Student: The target is a putative pre-16S rRNA nuclease from Bacillota.

Target sequence: MRIMGLDLGTRTIGVAVSDETGFIARGVETIRRKGLENDLNRLTELVEAEEVGQFVLGYPKNMNGSIGDRARASEEFKTILEERFPSIPVVLWDERLSTVAAEKVLIEADLQRKKRKKIIDMMAAVVILQNYLDSPRRK

Starting minibinder sequence: DLEEEVRIKAREYIQFFLEVAEEAIRDDDGDDAEEIIRILLILLENMIGNLIENFREELREERRRRR

A model of the two together, with the target as the first chain:
């Protein structure tokens, strides 16, 4: 079974998946958000196609460790995923531990072009998932 | 072994980077490809840096076990 990494945005969801051994992360796509049911339907298709057995969801805390609006959105989305996919555990992954990557992703959010944003959002999901796969803390 | 795992991961990161970069260039007709490539290089540098730090941590742990 594969692990799926998710980068939750207000307008997009970046998607990456691991190989079957949890060694390497690859980008899959960027979902354009069109309402929760449409988003979940697309995720269901990808979960089935990639045979996903775990989610890793980015958890963007503030740099001081406090919980802001984006982190709360991830907590809520975790609950939604658990309800839709009750057999698939969801891990929140604290993006602060990858501060350089998170900082550079935020810089790129200011470069607002549709096709470039899709590539960058997908790559953010890859960075999130790969950091999880490489970390001793994933246990 | 640990060195082989690092070598394989580094190759896979670079290969994936090239695939994404080529797609960005193919879909672009101007200055945006350069900016996208620059951003991708920053992300790749981060991924490689994390890989090296994890490798160093694993080596330190292995040395402790042998002593």
């Amino acid at each position: 079974m594969r692990i799926m990494g998710l980068d939750l945005g207000t307008r997009t969801i970046g998607v990456a998946v691991s190989d079957e051994t949890g060694f390497i992360a690859r980008g899959v796509e960027t979902i354009r958000r069109k309402g929760l049911e449409n988003d979940l339907n697309r995720l269901t298709e990808l979960v089935e196609a990639e045979e996903v057995g775990q989610f890793v969801l980015g958890y963007p805390k503030n740099m001081n460790g406090s919980i802001g609006d984006r982190a709360r959105a991830s907590e809520e989305f975790k609950t939604i995923l658990e309800e839709r996919f009750p057999s698939i555990p969801v891990v929140l992954w604290d993006e602060r531990l990858s501060t350089v990557a998170a900082e550079k992703v935020l810089i790129e959010a200011d470069l607002q072009r549709k096709k470039r944003k899709k590539i960058i959002d997908m790559m953010a999901a890859v960075v999130i998932l790969q950091n999880y796969l490489d970390s001793p803390r994933r246990k | 072994d640990l060195e082989e795992e690092v070598r394989i991961k580094a190759r896979e990161y670079i290969q994936f980077f090239l695939e994404v970069a080529e797609e960005a260039i193919r879909d672009d007709d101007g200055d945006d490809a350069e900016e996208i490539i620059r951003i991708l290089l920053i992300l790749l540098e981060n991924m490689i840096g994390n890989l090296i730090e994890n490798f160093r941590e694993e080596l330190r742990e292995e040395r402790r076990r042998r002593r």

Tutor: All the structures and outcomes here are model predictions, untested by experiment.

Student: After the binder mutation L43M, does it attach to the target better than before?

Tutor: Yes, it is predicted to attach better. On binder helix 2, leucine rests against target V127. The longer, flexible methionine keeps that contact and reaches target V100, M123 and A124, probably filling this nonpolar patch more fully. This mutant becomes the reference, the best design so far, on which further mutations are made.

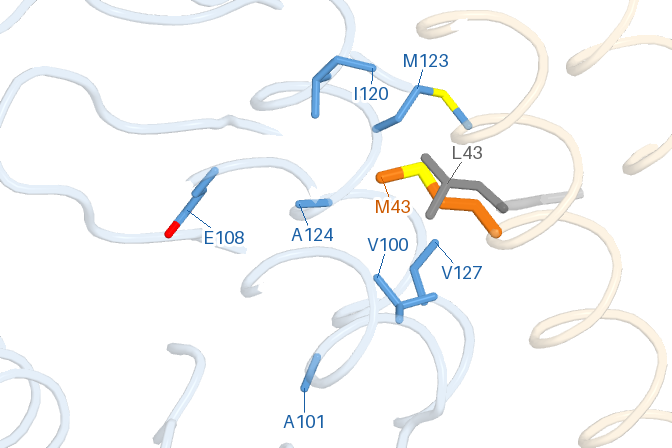
L43M near target V100, M123, A124 and V127, with the old side chain gray, the new one orange and target residues blue. Each close-up shows one of several predicted models, with close polar atoms joined by dashes; the discussion ignores those that don't recur across predictions.

Student: Would Y13N/D32W/E35M/M43W likely compromise the binder's hold?

Tutor: Yes, probably severely, and no reliable bound structure emerges. In the reference, binder Y13 hydrogen-bonds to target Q130 and D134, and binder D32 forms a salt bridge with target K117. Asparagine may fall short, while the tryptophans remove that charge and may crowd position 43. No single mutation can be blamed.

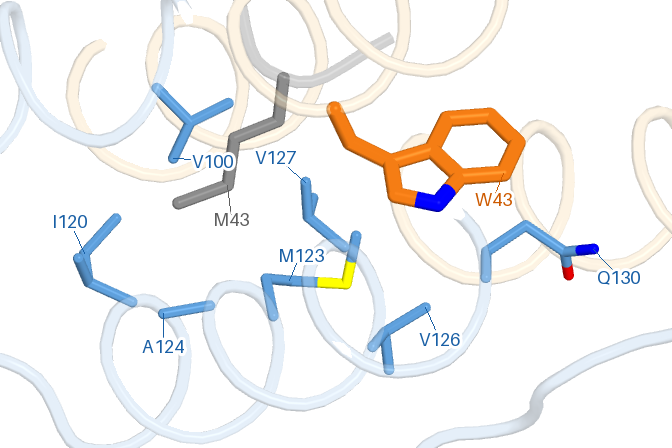
M43W laid onto the reference pose, near target M123, A124 and V127.

Student: Does V20S/I36W/I42N/M47V make it a weaker binder?

Tutor: Yes, far weaker in the prediction, which cannot place it with confidence. Binder V20, I36, I42 and M47 normally touch target M123, I120, E103 and V127, respectively. Serine, asparagine and valine offer less nonpolar surface than the residues they replace, and tryptophan may be too bulky.

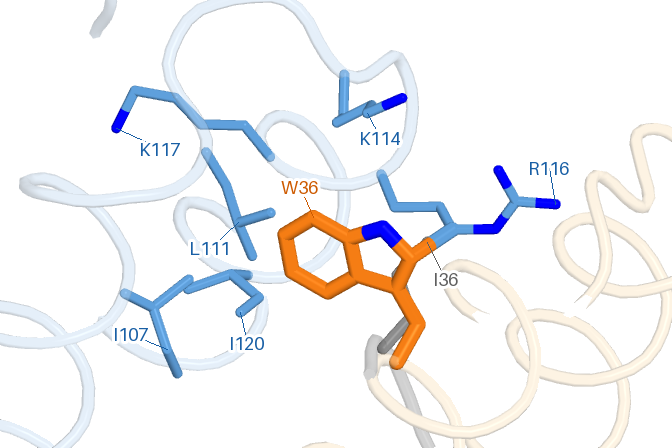
I36W near target K117 and I120.

Student: Does it attach better after A24L/L40W/N46S/L51H?

Tutor: No, it is expected to attach far less well, in no dependable arrangement. Binder L40 lies against target M123, where tryptophan may not fit. Binder N46 hydrogen-bonds to target N131, which the shorter serine may miss.

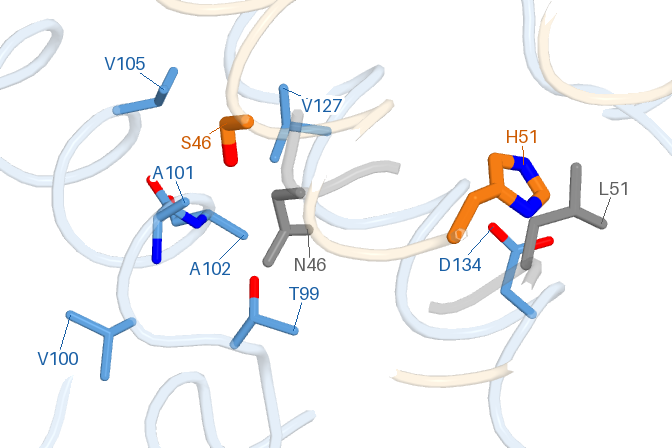
N46S/L51H near target V100, V127 and D134.

Student: Would K9A/Y13L/N50S/L51N compromise the hold?

Tutor: Yes, likely by a lot, and the binder's placement becomes uncertain. Alanine cannot form binder K9's salt bridge to target D134, and leucine lacks binder Y13's hydrogen-bonding hydroxyl. Binder N50's hydrogen bond to target N131 is also at risk.

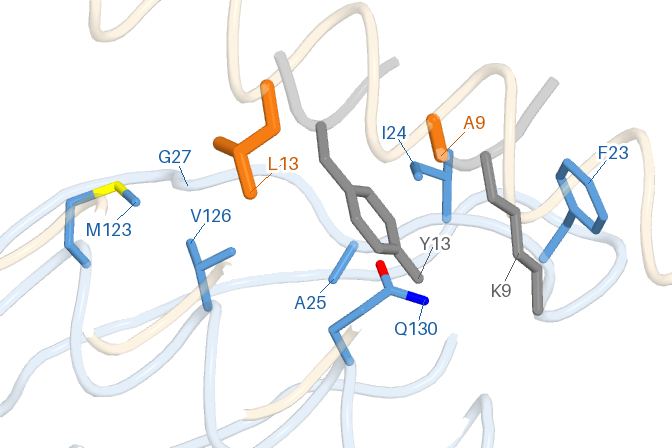
K9A/Y13L laid onto the reference pose, near target F23, I24 and Q130.

Student: Does F16M/V20Q/N54S/E58R weaken binding?

Tutor: No, predicted binding is far stronger, and this becomes the reference. On binder helix 1, F16 sits against target R26, M123 and V126, whereas methionine only grazes the surface. Binder Q20, longer than valine, keeps target M123 and adds I119. On binder helix 2, S54 preserves the hydrogen bond to target D134's backbone, E57 takes over contact with target P136, and R58 has no steady partner. Binder I36 loses its packing with target I120. Removing the rigid ring may let the helices settle better, but the contacts don't single out a cause.

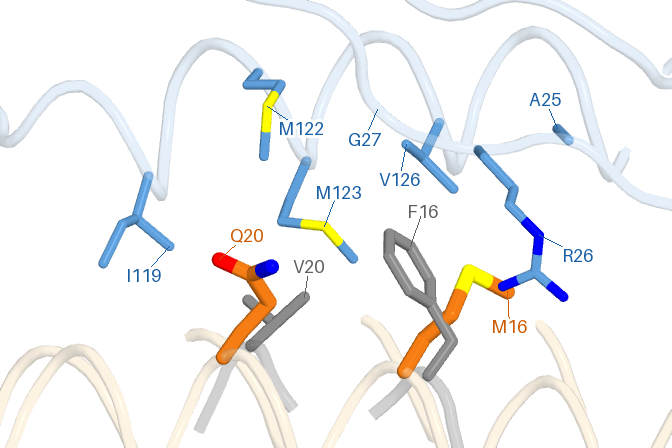
F16M/V20Q near target R26, I119, M123 and V126.

Student: With K9L/N46F/M47Y/E57M, does it attach better?

Tutor: No, modelled attachment is much poorer, with no trustworthy complex. The new side chains cannot supply binder K9's salt bridge to target D134 or binder N46's hydrogen bond to target N131. Adjacent rings at binder positions 46 and 47 may also crowd target V100 and V127.

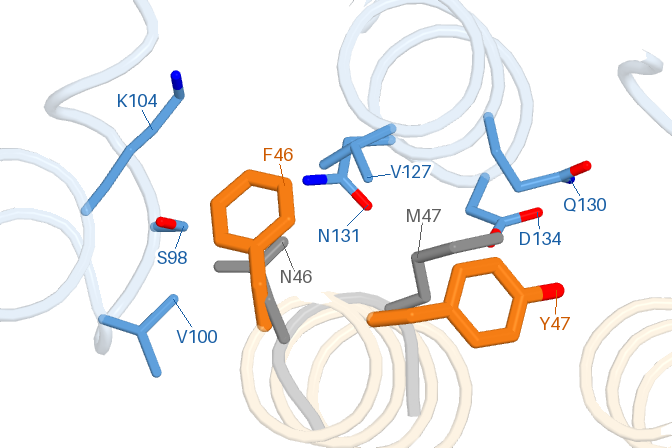
N46F/M47Y laid onto the reference pose, near target V100, V127 and N131.

Student: Would Q20V/D28Y/M43Q/M47I loosen the hold?

Tutor: Yes, probably greatly, and no clear binding mode remains. Glutamine puts a polar amide where binder M43 meets nonpolar target M123, A124 and V127. Branched isoleucine may fit target V127 and Q130 less well than binder M47 does. Binder D28, in a loop, only brushes target K117.

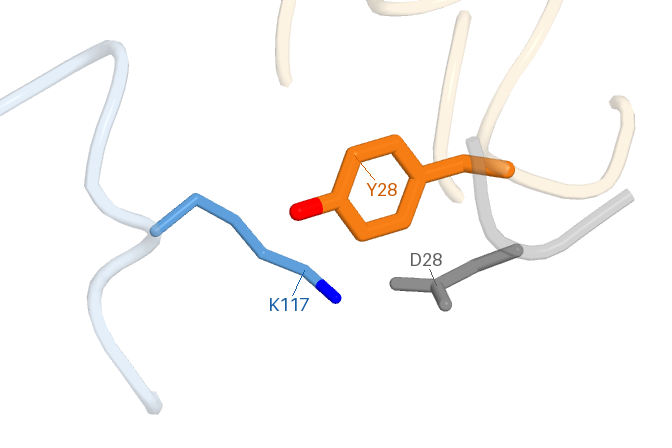
D28Y laid onto the reference pose, near target K117.

Student: Is the K9R/Y13W/E35H/N50W mutant a weaker binder?

Tutor: Yes, it is computed to be far weaker, and its position is unresolved. Arginine keeps the positive charge, but the tryptophans may be unable to reproduce the hydrogen bonds of binder Y13 and N50 to target Q130, D134 and N131.

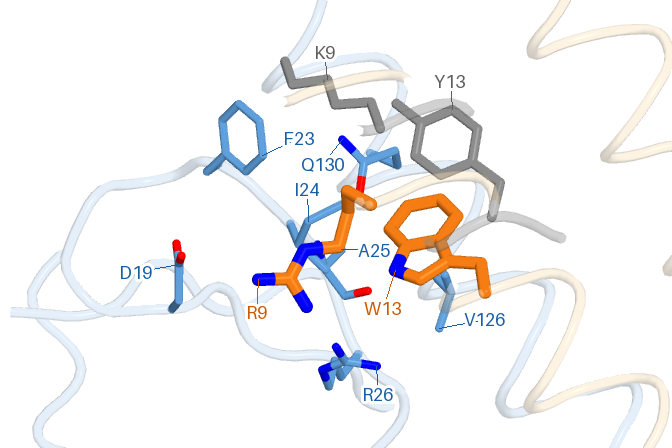
K9R/Y13W laid onto the reference pose, near target F23, I24 and Q130.

Student: Does E5K/I8L/E35R/E57K improve attachment?

Tutor: No, predicted attachment falls sharply, without a convincing complex. Binder E35 lies near the likewise negative target D110, so arginine might seem helpful, but target K114 and K115 are nearby too. The other mutations may disturb binder E5 and I8 against target F23, and binder E57 against target P136.

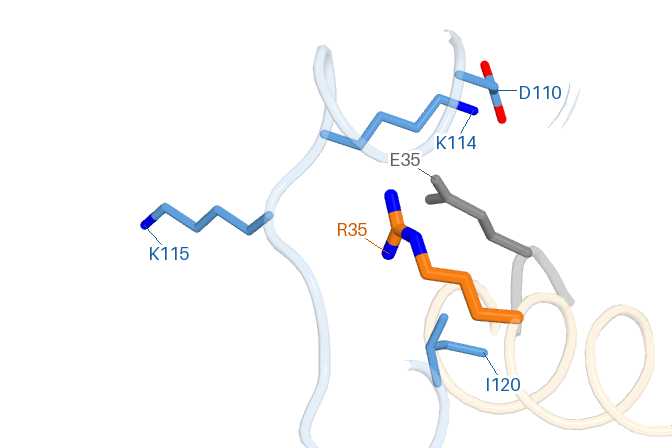
E35R laid onto the reference pose, near target D110, K114 and K115.

Student: Would A10M/E12I/E22R/L59K compromise the hold?

Tutor: Unlikely; the hold is predicted to tighten, and this is the new reference. Binder position 12 gives up a salt bridge with target R26 but stays against target I24, a natural partner for isoleucine. The other mutated residues make no lasting target contact, while binder M16 and F17 now meet target M123. Better nonpolar packing is a plausible reason, though the gain belongs to the whole set.

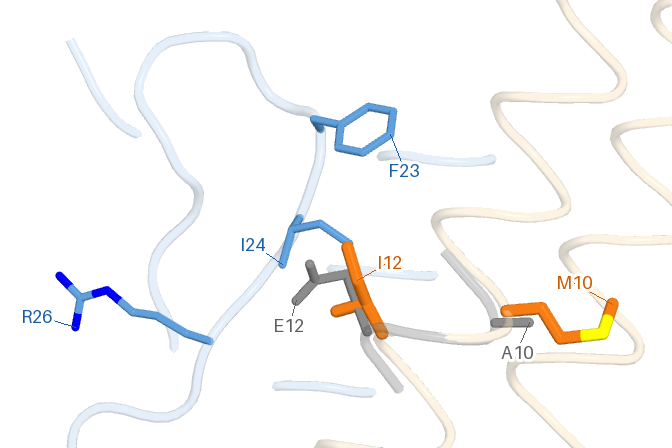
A10M/E12I with target F23, I24 and R26.

Student: Does E5V/M16Y/M43V/N46T make binding weaker?

Tutor: Yes, far weaker in the model. Binder V43 touches target V100 and M123 but misses I120, A124 and V127, which methionine reaches in the reference. Binder positions 46 and 50 both lose their hydrogen bonds to target N131, and binder F17 and Q20 leave target M123. New contacts, including a hydrogen bond from binder Y16 to target G27's backbone, apparently cannot compensate.

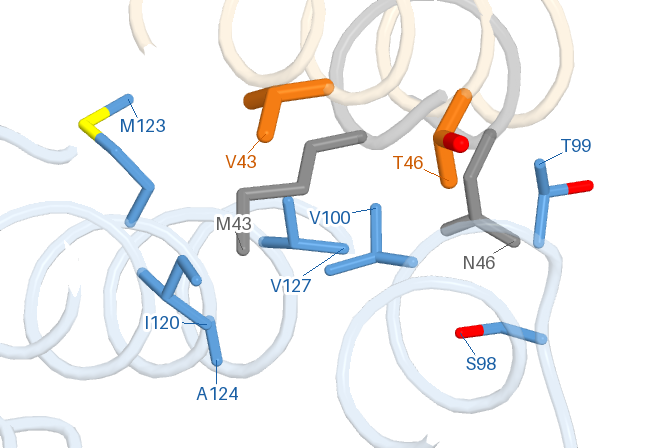
M43V/N46T near target V100, M123, A124 and V127.

Student: Does it attach better after E5D/I36N/N50R/L51I?

Tutor: No, it is predicted to attach much less well. Binder R50 still touches target N131 but lacks asparagine's hydrogen bond. Binder Y13 trades its bond to target D134 for one to target A25's backbone, and binder E57 loses target P136 and a salt bridge with target R137. These losses seem to outweigh binder N36's new contacts with target K117 and I120.

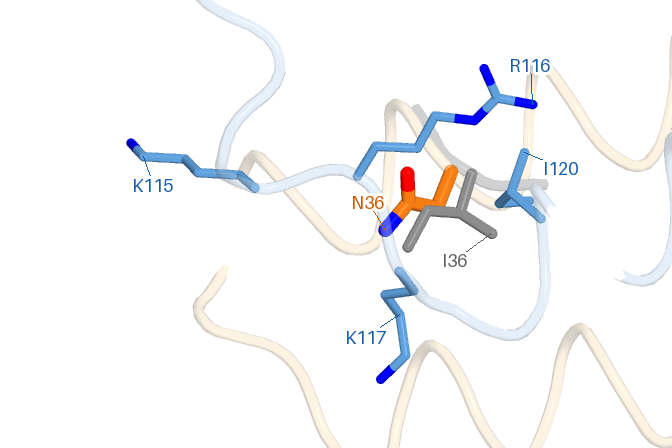
I36N near target K117 and I120.

Student: Would I39E compromise the hold?

Tutor: Yes, the expected hold is weaker. On binder helix 2, I39 leans on target I120. Glutamate keeps that contact and adds target L111, but a charge between nonpolar side chains probably pays a penalty for shedding water. An extra contact need not be a favorable one.

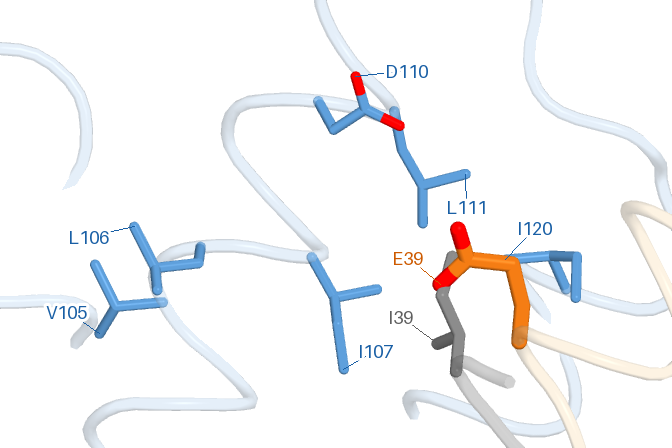
I39E near target L111 and I120.

Student: Does K9L alone make it a weaker binder?

Tutor: Yes, far weaker by prediction. On binder helix 1, lysine lays its hydrocarbon stem against target F23 and pairs its charged tip with target D134. Leucine has no charge and only skims target F23 and I24. The binder shifts, separating its I8 from target F23 and breaking its E57 salt bridge to target R137. This suggests that K9 helps position the whole binder.

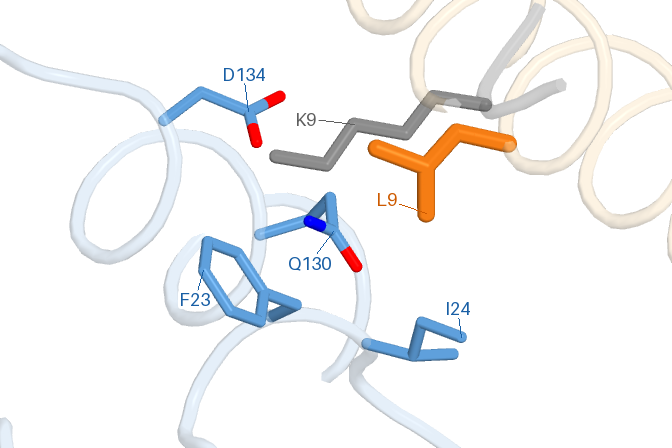
K9L near target F23, I24 and D134.

Student: Does D32E help it attach?

Tutor: No, computed attachment is far worse. Binder D32 has no stable contact in the current reference, whereas the longer glutamate meets target I119 and the binder moves. Binder M16 and L40 lose target M123, although binder I36 gains it, and binder Y13 again swaps target D134 for A25's backbone. The rearrangement may explain the loss, but why such a small change triggers it is unclear.

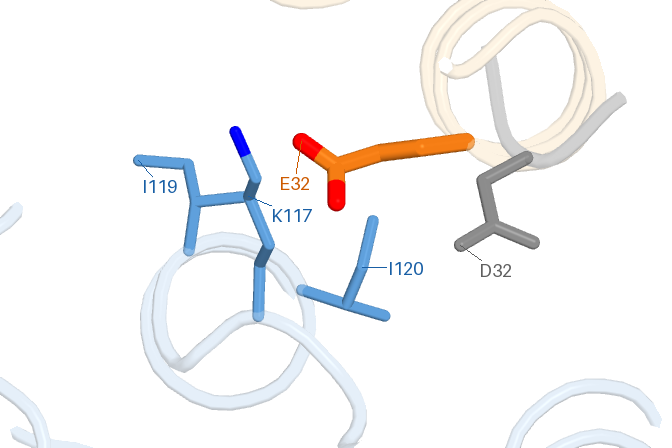
D32E near target K117, I119 and I120, with the old binder laid onto the new pose.

Student: Would Y13S/E35H/M43F/N46H undermine the hold?

Tutor: Yes, probably badly, and the model finds no reliable fit. Serine has a hydroxyl but lacks binder Y13's reach toward target Q130 and D134. A rigid phenylalanine may also fail to follow the target surface as binder M43 does.

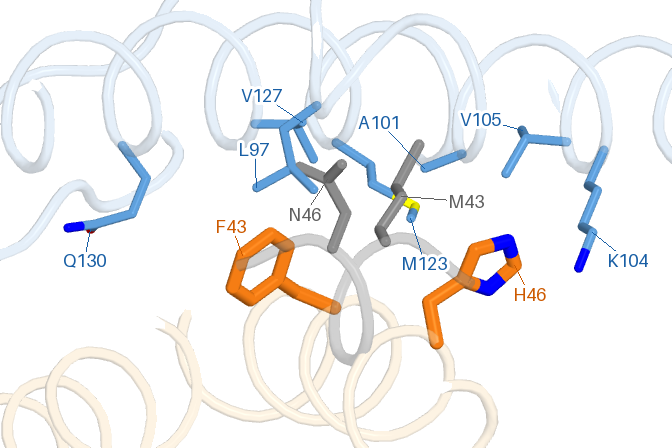
M43F/N46H near target A101, M123 and V127.

Student: Does E5D/K9A/R38Q/R58I weaken binding?

Tutor: Yes, predicted binding is much weaker, and the bound structure is uncertain. Binder R38 and R58 have little contact to lose, whereas binder E5 and K9 both touch target F23. Shortening them and losing the salt bridge to target D134 is the likelier cause, consistent with K9L.

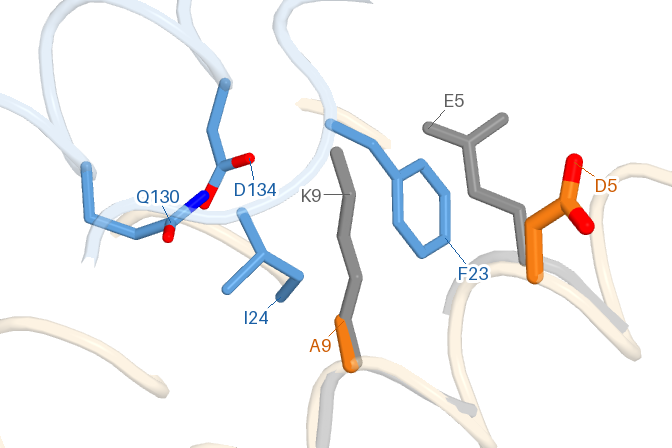
E5D/K9A laid onto the reference pose, near target F23 and D134.

Student: After K9M/E23Q/A24P/M43G, does it attach better?

Tutor: No, it is expected to attach far less well, with no credible placement. Methionine lacks binder K9's charge, proline may distort binder helix 1, and glycine removes the side chain covering target I120, M123, A124 and V127.

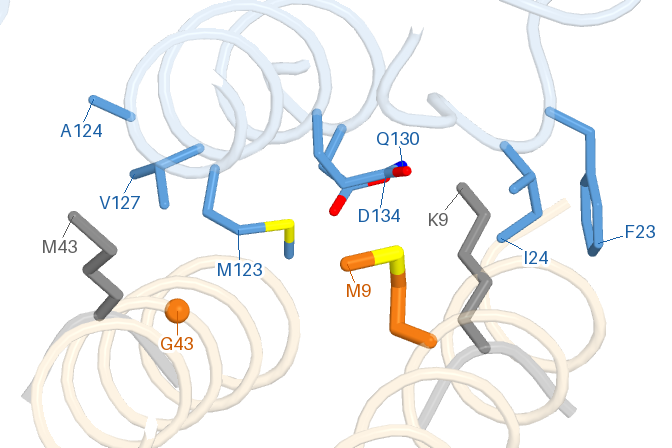
K9M/M43G laid onto the reference pose, near target F23, M123, V127 and D134.

Student: Which design is best overall?

Tutor: The one carrying L43M, F16M/V20Q/N54S/E58R and A10M/E12I/E22R/L59K. It is predicted to bind far better than the start, with a confidently modelled interface.

Final sequence: DLEEEVRIKMRIYIQMFLEQAREAIRDDDGDDAEEIIRILLIMLENMIGNLIESFRERKREERRRRR

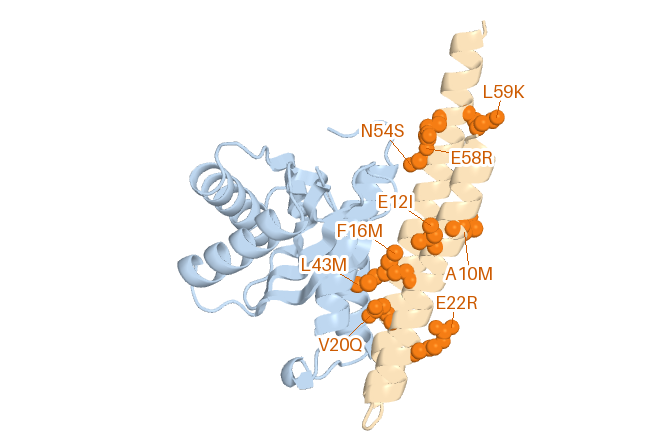
The final complex, with the target pale blue, the binder pale orange and side chains that differ from the start as orange spheres.

Student: What does this target want from a binder?

Tutor: The predictions favor nonpolar cover over the target helix bearing I120, M123, A124 and V127. Flexible methionine at binder position 43 does best among the residues tried, supported by binder M16, F17, I39, L40, M47 and the stem of Q20. A second patch, target F23 and I24, takes binder I8, I12 and Y13 and the stems of E5 and K9.

They also favor polar partners of suitable reach: binder K9 for target D134, binder Y13 for target Q130 and D134, binder N46 and N50 for target N131, binder S54 for target D134's backbone, and binder E57 for target R137.

Single mutations argue against leucine at binder position 9 and glutamate at 32 or 39. Aromatic, small or polar residues at 43, and replacements of binder Y13, N46, M47 or N50, also look unfavorable, though that evidence comes only from mutants with several changes.